The target is arsenate reductase (glutaredoxin) from Bacteroidota.

Target sequence: MAVKLYHNTRCSKSRDVCTILEKKKVKTEVIEYLKTPLTQKELKDLLKMLNMKASELVRKGEPLFKEKYQGKKLTEVQWIKALIENPILIERPIIVKDDKAIIGRPPEKVIEFLKK

Starting nanobody (VHH), numbered sequentially along the chain: EVQLVESGGGLVQPGGSLRLSCAASGVDYDIDSMGWFRQAPGKGREFVATHTKGYFDSRTNYADSVKGRFTISRDNAGNSVYLQMNSLRAEDTAVYYCLFSDLDFGPDGAEYAYWGQGTQVTVSS

This is the structural model for those sequences.
């Protein structure tokens, strides 16, 4: 049972998910997406697995969102580009298992996700 | 609209105490980290304390200059942060800025944070 974790080490919810995976001894590939940028293909694959539009993956509470994107109407393609260029805007953590994915918020959702 | 409302600043004698409060509003997610920086006259902004919520534990960090004298705490909802300042010294005189972020912050600074307007603390005889 191996999973991918799209992780931000400075985010407490991301760390909590990491702790859950460690405690359950799940083999985990950790992807620090702020350091190693996602490709457009990776993001599109994640959105498909999450069953989400790019606009729904955007963290609208970020200062960067308020500064650059507040009040603007972007297309799906434009949102994908915005998330690639500004990865802090991508909701986190994302956990991928067997071509399915969830947002680990709250972190305990991961427990039920792992049972499937 | 994101807002931070600080209160509790004022004039106090050396050895006295103050309690700073800060409430965040206009935020549609749980705030992970809240805390305080301060800026003394003629100096840059300096880290004071941070509190980060987690599902398993919470974390607090303090600047060395305030350890043992200042205590940071959060309300149950996590949208307000408090700084209990005891045994105040003249060098604690500064504008105290509340801030919050979904990321940890500390002595190296606070990237991607919302900042308050600041509240003045003056420690003088």
């Amino acid at each position: 049972m191996a999973v991918k974790l799209y992780h931000n080490t400075r985010c407490s919810k991301s760390r909590d998910v990491c702790t859950i995976l460690e405690k359950k001894k799940v083999k985990t590939e950790v992807i620090e997406y702020l350091k190693t940028p996602l490709t457009q293909k990776e993001l599109k694959d994640l959105l498909k697995m999450l069953n989400m539009k790019a606009s729904e993956l955007v963290r609208k509470g970020e200062p960067l969102f308020k500064e650059k994107y507040q009040g603007k109407k972007l297309t799906e393609v434009q949102w994908i580009k915005a998330l690639i260029e500004n990865p802090i805007l991508i909701e986190r953590p994302i956990i991928v298992k067997d071509d399915k994915a969830i947002i680990g918020r709250p972190p305990e959702k991961v427990i039920e996700f792992l049972k499937k | 609209e994101v807002q931070l409302v600080e209160s509790g600043g004022g004039l106090v004698q050396p050895g006295g105490s103050l309690r700073l409060s800060c409430a965040a509003s206009g935020v549609d997610y749980d705030i992970d980290s809240m805390g305080w920086f301060r800026q003394a006259p003629g100096k840059g902004r300096e880290f004071v304390a941070t509190h980060t919520k987690g599902y398993f534990d919470s974390r607090t960090n303090y600047a060395d200059s305030v350890k043992g004298r200042f205590t940071i705490s959060r309300d149950n909802a996590g949208n307000s942060v408090y700084l209990q300042m005891n045994s105040l010294r003249a060098e604690d005189t500064a504008v105290y800025y509340c801030l919050f972020s979904d990321l940890d912050f500390g002595p190296d600074g606070a990237e991607y944070a919302y900042w308050g307007q600041g509240t003045q603390v003056t420690v003088s005889s």

All structures and outcomes here are computed predictions, and none has been checked by experiment.

Trial 1, A113→I in CDR3, is predicted to impair binding. A113 only grazes the target's P63, and with isoleucine the complex cannot be modelled with confidence. The larger side chain may not fit, though the contacts do not establish this.

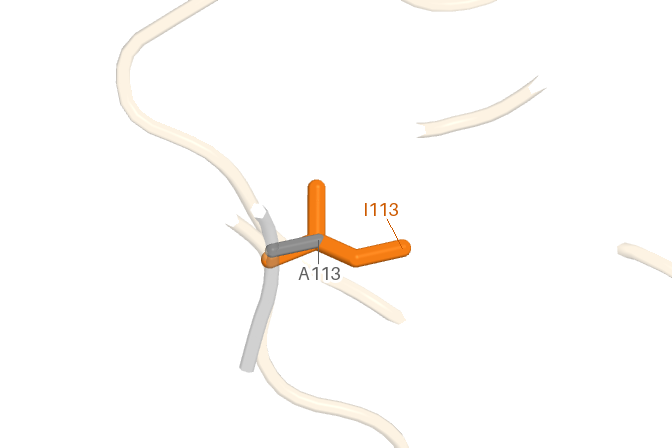
A113→I, with the old side chain gray and the new one orange; target residues, blue in close-ups, are too distant to appear here. The close-ups each come from a single predicted structure, whose polar contacts are dashed; the text goes by what most predictions agree on, which may be fewer bonds.

Trial 2, D104→E in CDR3, leaves predicted binding about the same. Both acids form a backbone hydrogen bond with the target's R10 and a salt bridge with its R15, although glutamate gives up the other contacts with R10. Extra length seems tolerable when the charge is kept. The starting design remains the running best.

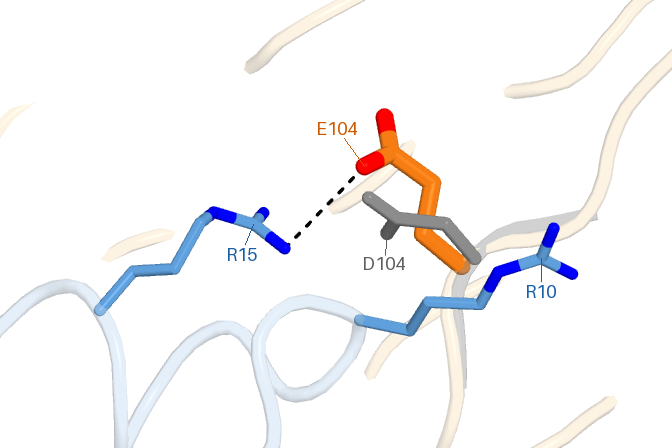
D104→E beside the target's R10 and R15.

With D104→I, trial 3 is predicted to bind far more weakly. Isoleucine cannot pair with the target's R15, and no reliable binding mode emerges. Taken with the glutamate result, this suggests that the position needs an acid to face the target's arginines.

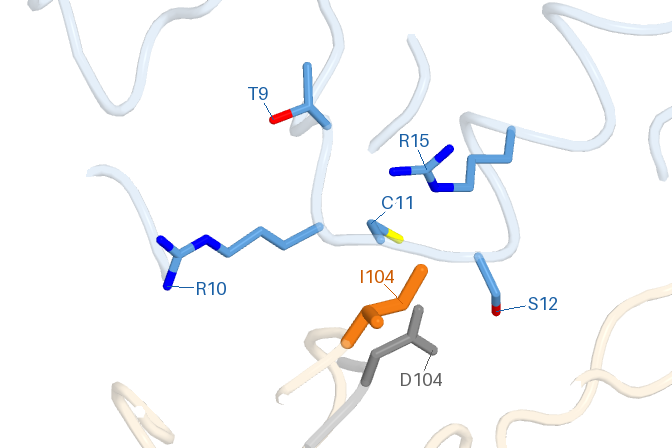
D104→I with target residues T9 to S12 and R15.

Trial 4 combines D30→N, F56→Q and F105→M, and underperforms in silico. D30 and F105 only brush the target's K13 and R10, whereas F56 in CDR2 rests against a target helix at D16, T19 and I20. The variant's placement is uncertain. Losing that hydrophobic ring is a plausible cause, but the substitutions are not separated.

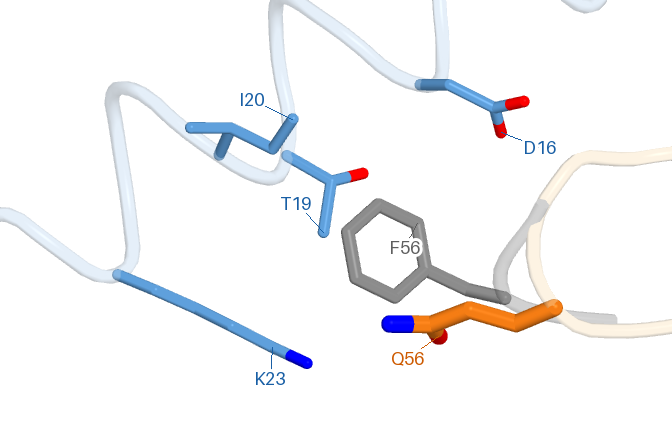
F56→Q near the target's D16, T19, I20 and K23.

Trial 5 makes Y29→S and D32→Q in CDR1 and K53→S in CDR2, and is predicted to bind far more tightly. Q32 gives up aspartate's salt bridge with the target's K13 but keeps the hydrogen bonds to S12, adds one to the R10 backbone and packs against C11 and S12. S53 retains the backbone hydrogen bond to the target's S12, while S29 loses tyrosine's contact with G61. Elsewhere, the binder's D102 exchanges salt bridges with the target's R92 and R105 for a backbone hydrogen bond to R92.

Glutamine's longer reach may help, as may removing a lysine near a basic surface, but no single substitution can be credited. All three carry forward in the new running best.

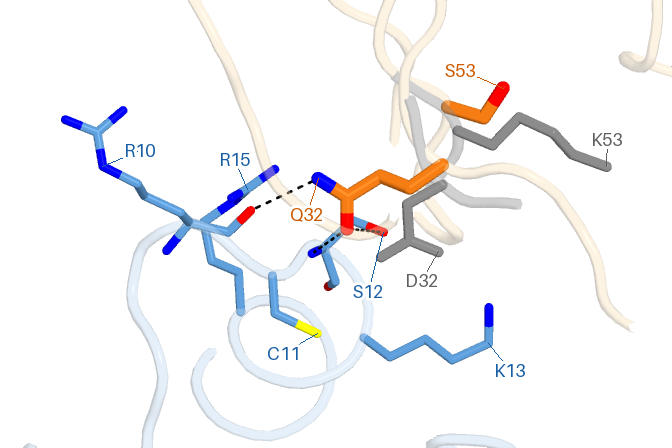
D32→Q and K53→S with target residues R10 to K13 and R15.

In trial 6, L103→D in CDR3 is predicted to impair binding severely. Leucine lies against the target's R10 and C11. Aspartate keeps the R10 contact, loses C11, and gains a hydrogen bond to N8 and a salt bridge with R92. These polar contacts may not repay the cost of stripping water from a carboxylate, especially between the binder's acidic D102 and D104.

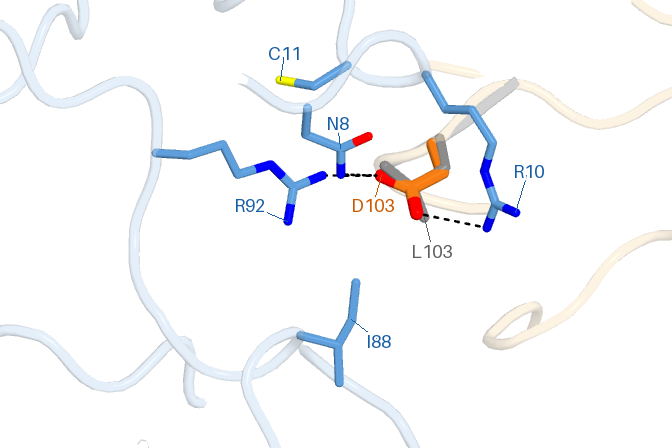
L103→D among the target's N8, R10, C11, I88 and R92.

Trial 7, Y114→L in CDR3, is predicted to bind more weakly. Tyrosine hydrogen-bonds to the backbone of the target's G61 and lies against P63 and K66. Leucine holds no consistent contact, probably because it lacks the ring's reach and the hydroxyl.

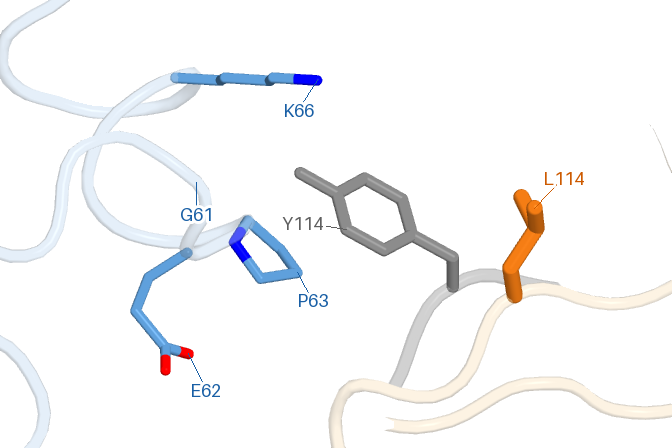
Y114→L beside the target's G61, E62, P63 and K66.

Y55→I, F56→L and L103→Y together make trial 8, which underperforms by a wide margin in silico. The substitutions remove the aromatic rings around the target's D16 and put a bulky one where leucine meets R10 and C11. No dependable complex is predicted, so either site could be responsible.

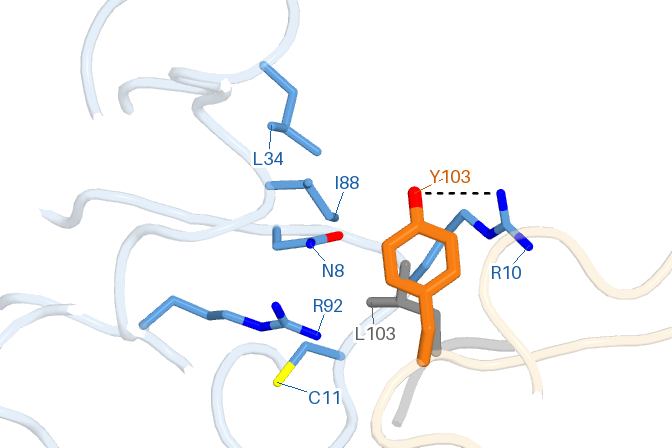
L103→Y with target residues including R10, C11, L34 and I88.

Trial 9 brings Q32→Y, R59→E and L103→I, and is predicted to bind much more weakly. The binder's R59 sits near the target's R15, so reversing its charge looks attractive, yet the variant finds no convincing placement. Disrupting Q32's hydrogen bonds is one possible explanation, untested on its own.

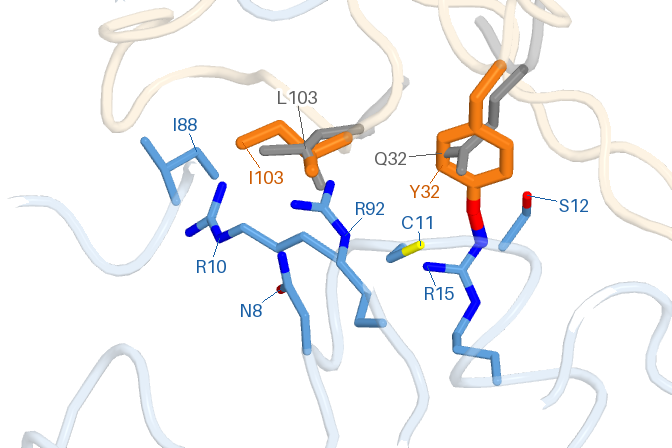
L103→I and Q32→Y with target residues including R10, C11 and S12.

Y114→P, in trial 10, is predicted to impair binding greatly. Proline removes the ring that meets the target's P63 and K66, and the binding mode becomes uncertain. It also restricts the backbone and lacks an amide hydrogen, which may explain why it costs more than leucine does.

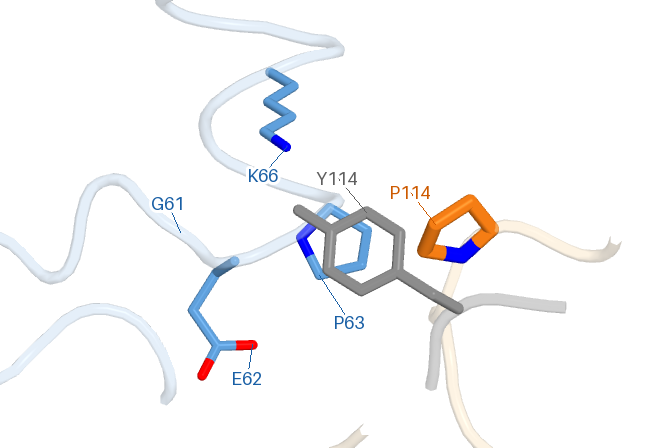
Y114→P near target residues G61 to P63 and K66.

Trial 11 makes L103→I alone and outperforms the running best in silico. Isoleucine stays against the target's R10 but no longer packs against C11, so the contacts do not explain the gain. Its branched shape may suit the site or steady CDR3. I103 carries forward, and the result suggests that trial 9 suffers from its other substitutions or from the combination.

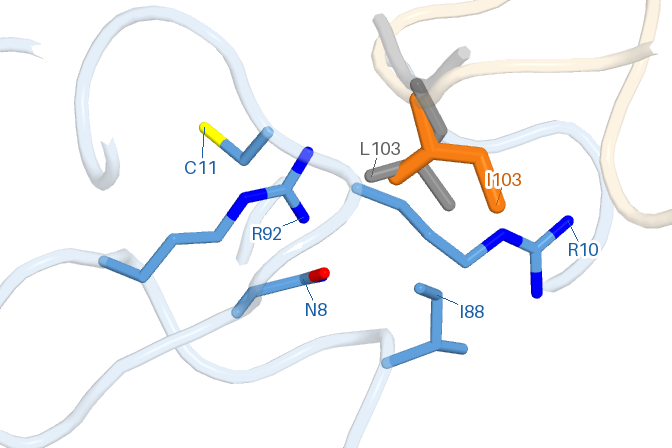
L103→I among the target's N8, R10, C11, I88 and R92.

Trial 12, with D30→T, Y55→I and I103→S, is predicted to bind more weakly. Position 30 has no stable target contact either way, and I55 preserves the interactions with the target's D16 while adding P107. S103 only skims R10 and its neighbours, making lost packing there the likeliest cause, though it is not isolated.

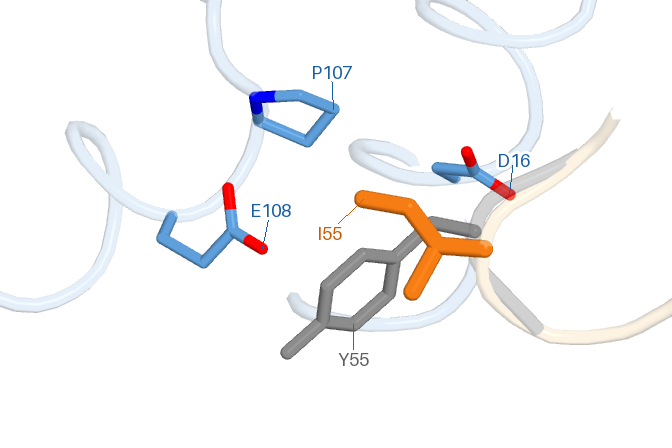
Y55→I beside the target's D16, P107 and E108.

In trial 13, T52→K in CDR2 underperforms heavily in silico. Threonine makes only glancing contact with the target's S12 and R15. Lysine brings a positive charge close to R15, and the binder's R59 loses its contact with that residue. Repulsion and crowding are both plausible.

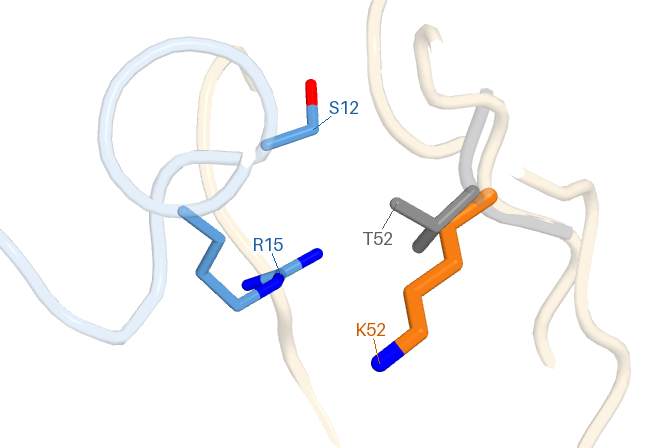
T52→K with the target's S12 and R15.

Trial 14, F56→W, is predicted to impair binding. Tryptophan still touches the target's D16 but loses phenylalanine's packing against T19 and I20. The larger ring apparently sits less well on this helix.

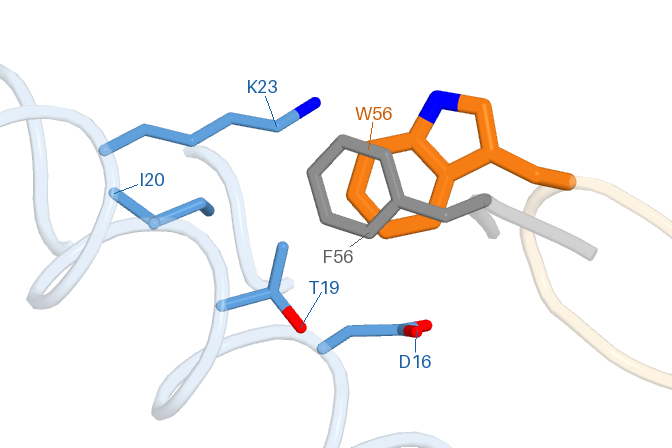
F56→W near the target's D16, T19, I20 and K23.

Trial 15 combines G54→F, D102→N and E111→L, and is predicted to bind far more weakly. G54 lies just within reach of the target's S12 and D16, where a ring could clash. D102 forms a salt bridge with the target's R59 that asparagine cannot make, while E111 only grazes R10. Without a trustworthy model of the complex, the cause stays open.

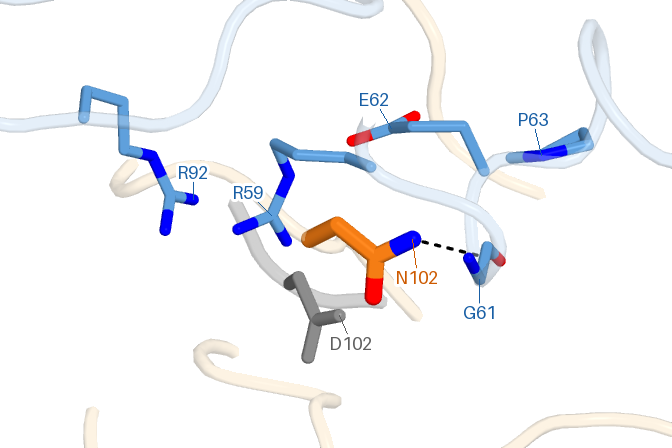
D102→N with the target's R59, G61, E62, P63 and R92.

R59→G, I103→L and Y112→I, in trial 16, are predicted to impair binding sharply. Glycine removes the like-charge pairing with the target's R15 but also the packing against it, and I112 largely loses tyrosine's contact with the target's I88. L103 adds contacts with C11 and R92, yet undoes a favorable substitution. New salt bridges elsewhere do not make up the difference.

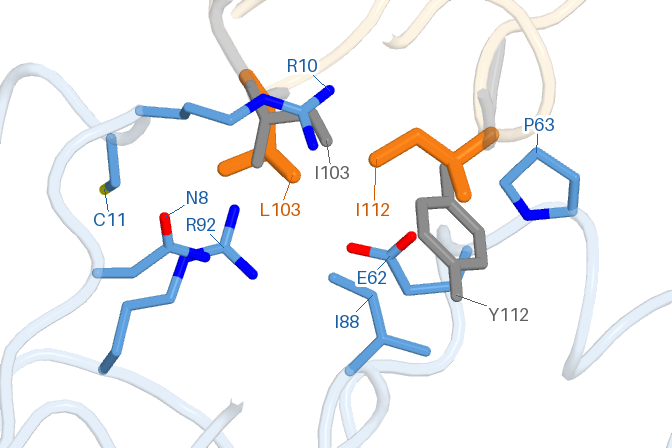
I103→L and Y112→I with target residues including R10, C11, P63 and I88.

Trial 17 makes Q32→D, F56→Y and I103→D, and greatly underperforms in silico. D32 regains the salt bridge with the target's K13 but loses glutamine's packing and its hydrogen bonds to the target backbone. Y56 keeps the helix contacts and adds a backbone hydrogen bond to D16. D103 again pairs with the target's R92 and, given trial 6, is a likely source of the loss.

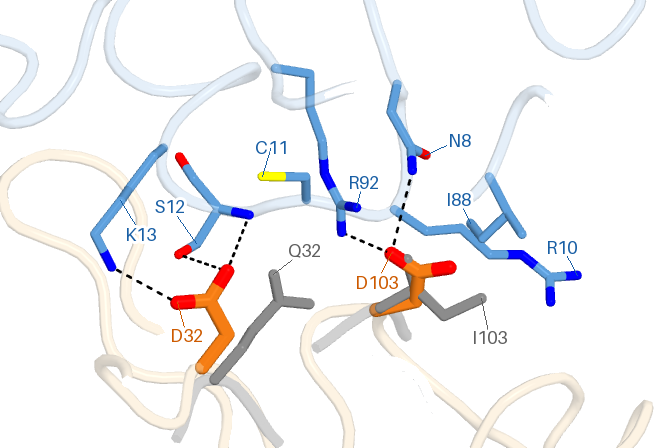
Q32→D and I103→D with target residues including R10, S12, K13 and R92.

With F56→Y, I103→D and E111→D, trial 18 is predicted to bind much more weakly. Y56 and D103 make the same contacts as in trial 17, D111 gains a salt bridge with the target's R10, and the binder's Y55 stops packing against D16. Since Q32 is intact here, suspicion again falls on D103, while the effect of Y56 alone remains unknown.

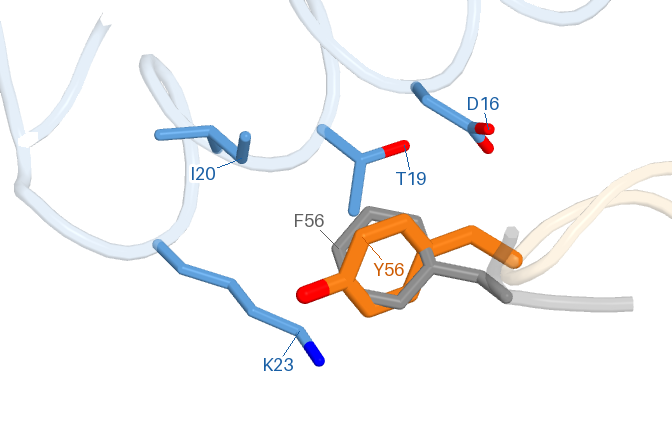
F56→Y beside the target's D16, T19, I20 and K23.

The best design overall comes from trial 11 and carries Y29→S, D32→Q, K53→S and L103→I. It is predicted to bind far more tightly than the starting design, with moderate confidence in the modelled interface.

Final sequence: EVQLVESGGGLVQPGGSLRLSCAASGVDSDIQSMGWFRQAPGKGREFVATHTSGYFDSRTNYADSVKGRFTISRDNAGNSVYLQMNSLRAEDTAVYYCLFSDIDFGPDGAEYAYWGQGTQVTVSS

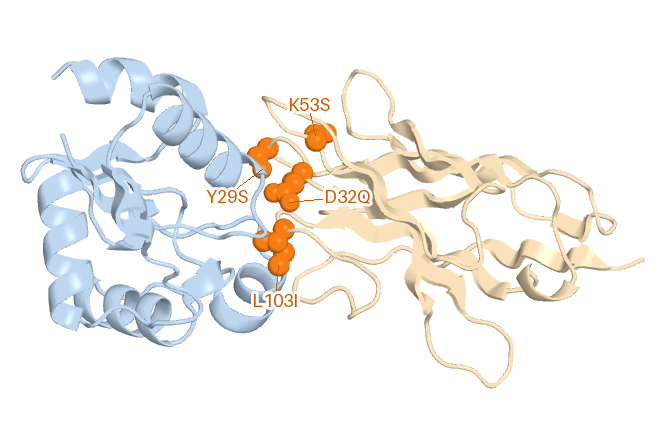
The final complex, with the target pale blue, the binder pale orange and side chains that differ from the start as orange spheres.

The predictions favor a binder that fits closely around the target's R10, C11 and S12, with a hydrophobic residue at binder position 103, preferably isoleucine, and glutamine at 32, whose benefit is seen together with serines at 29 and 53. They favor an acid at 104, either aspartate or glutamate, facing the target's R15. Phenylalanine at 56 suits the target helix at D16, T19 and I20, and tyrosine at 114 suits its G61, P63 and K66. The binder's Y55, D102 and Y112 also carry contacts and seem worth keeping, though they are changed only in combinations.

The predictions disfavor aspartate at 103, lysine at 52, tryptophan at 56, isoleucine at 104 or 113, and leucine or proline at 114. Although the site is rich in arginine, additional salt bridges do not reliably improve predicted binding, and they appear to be a poor trade for well-fitted packing.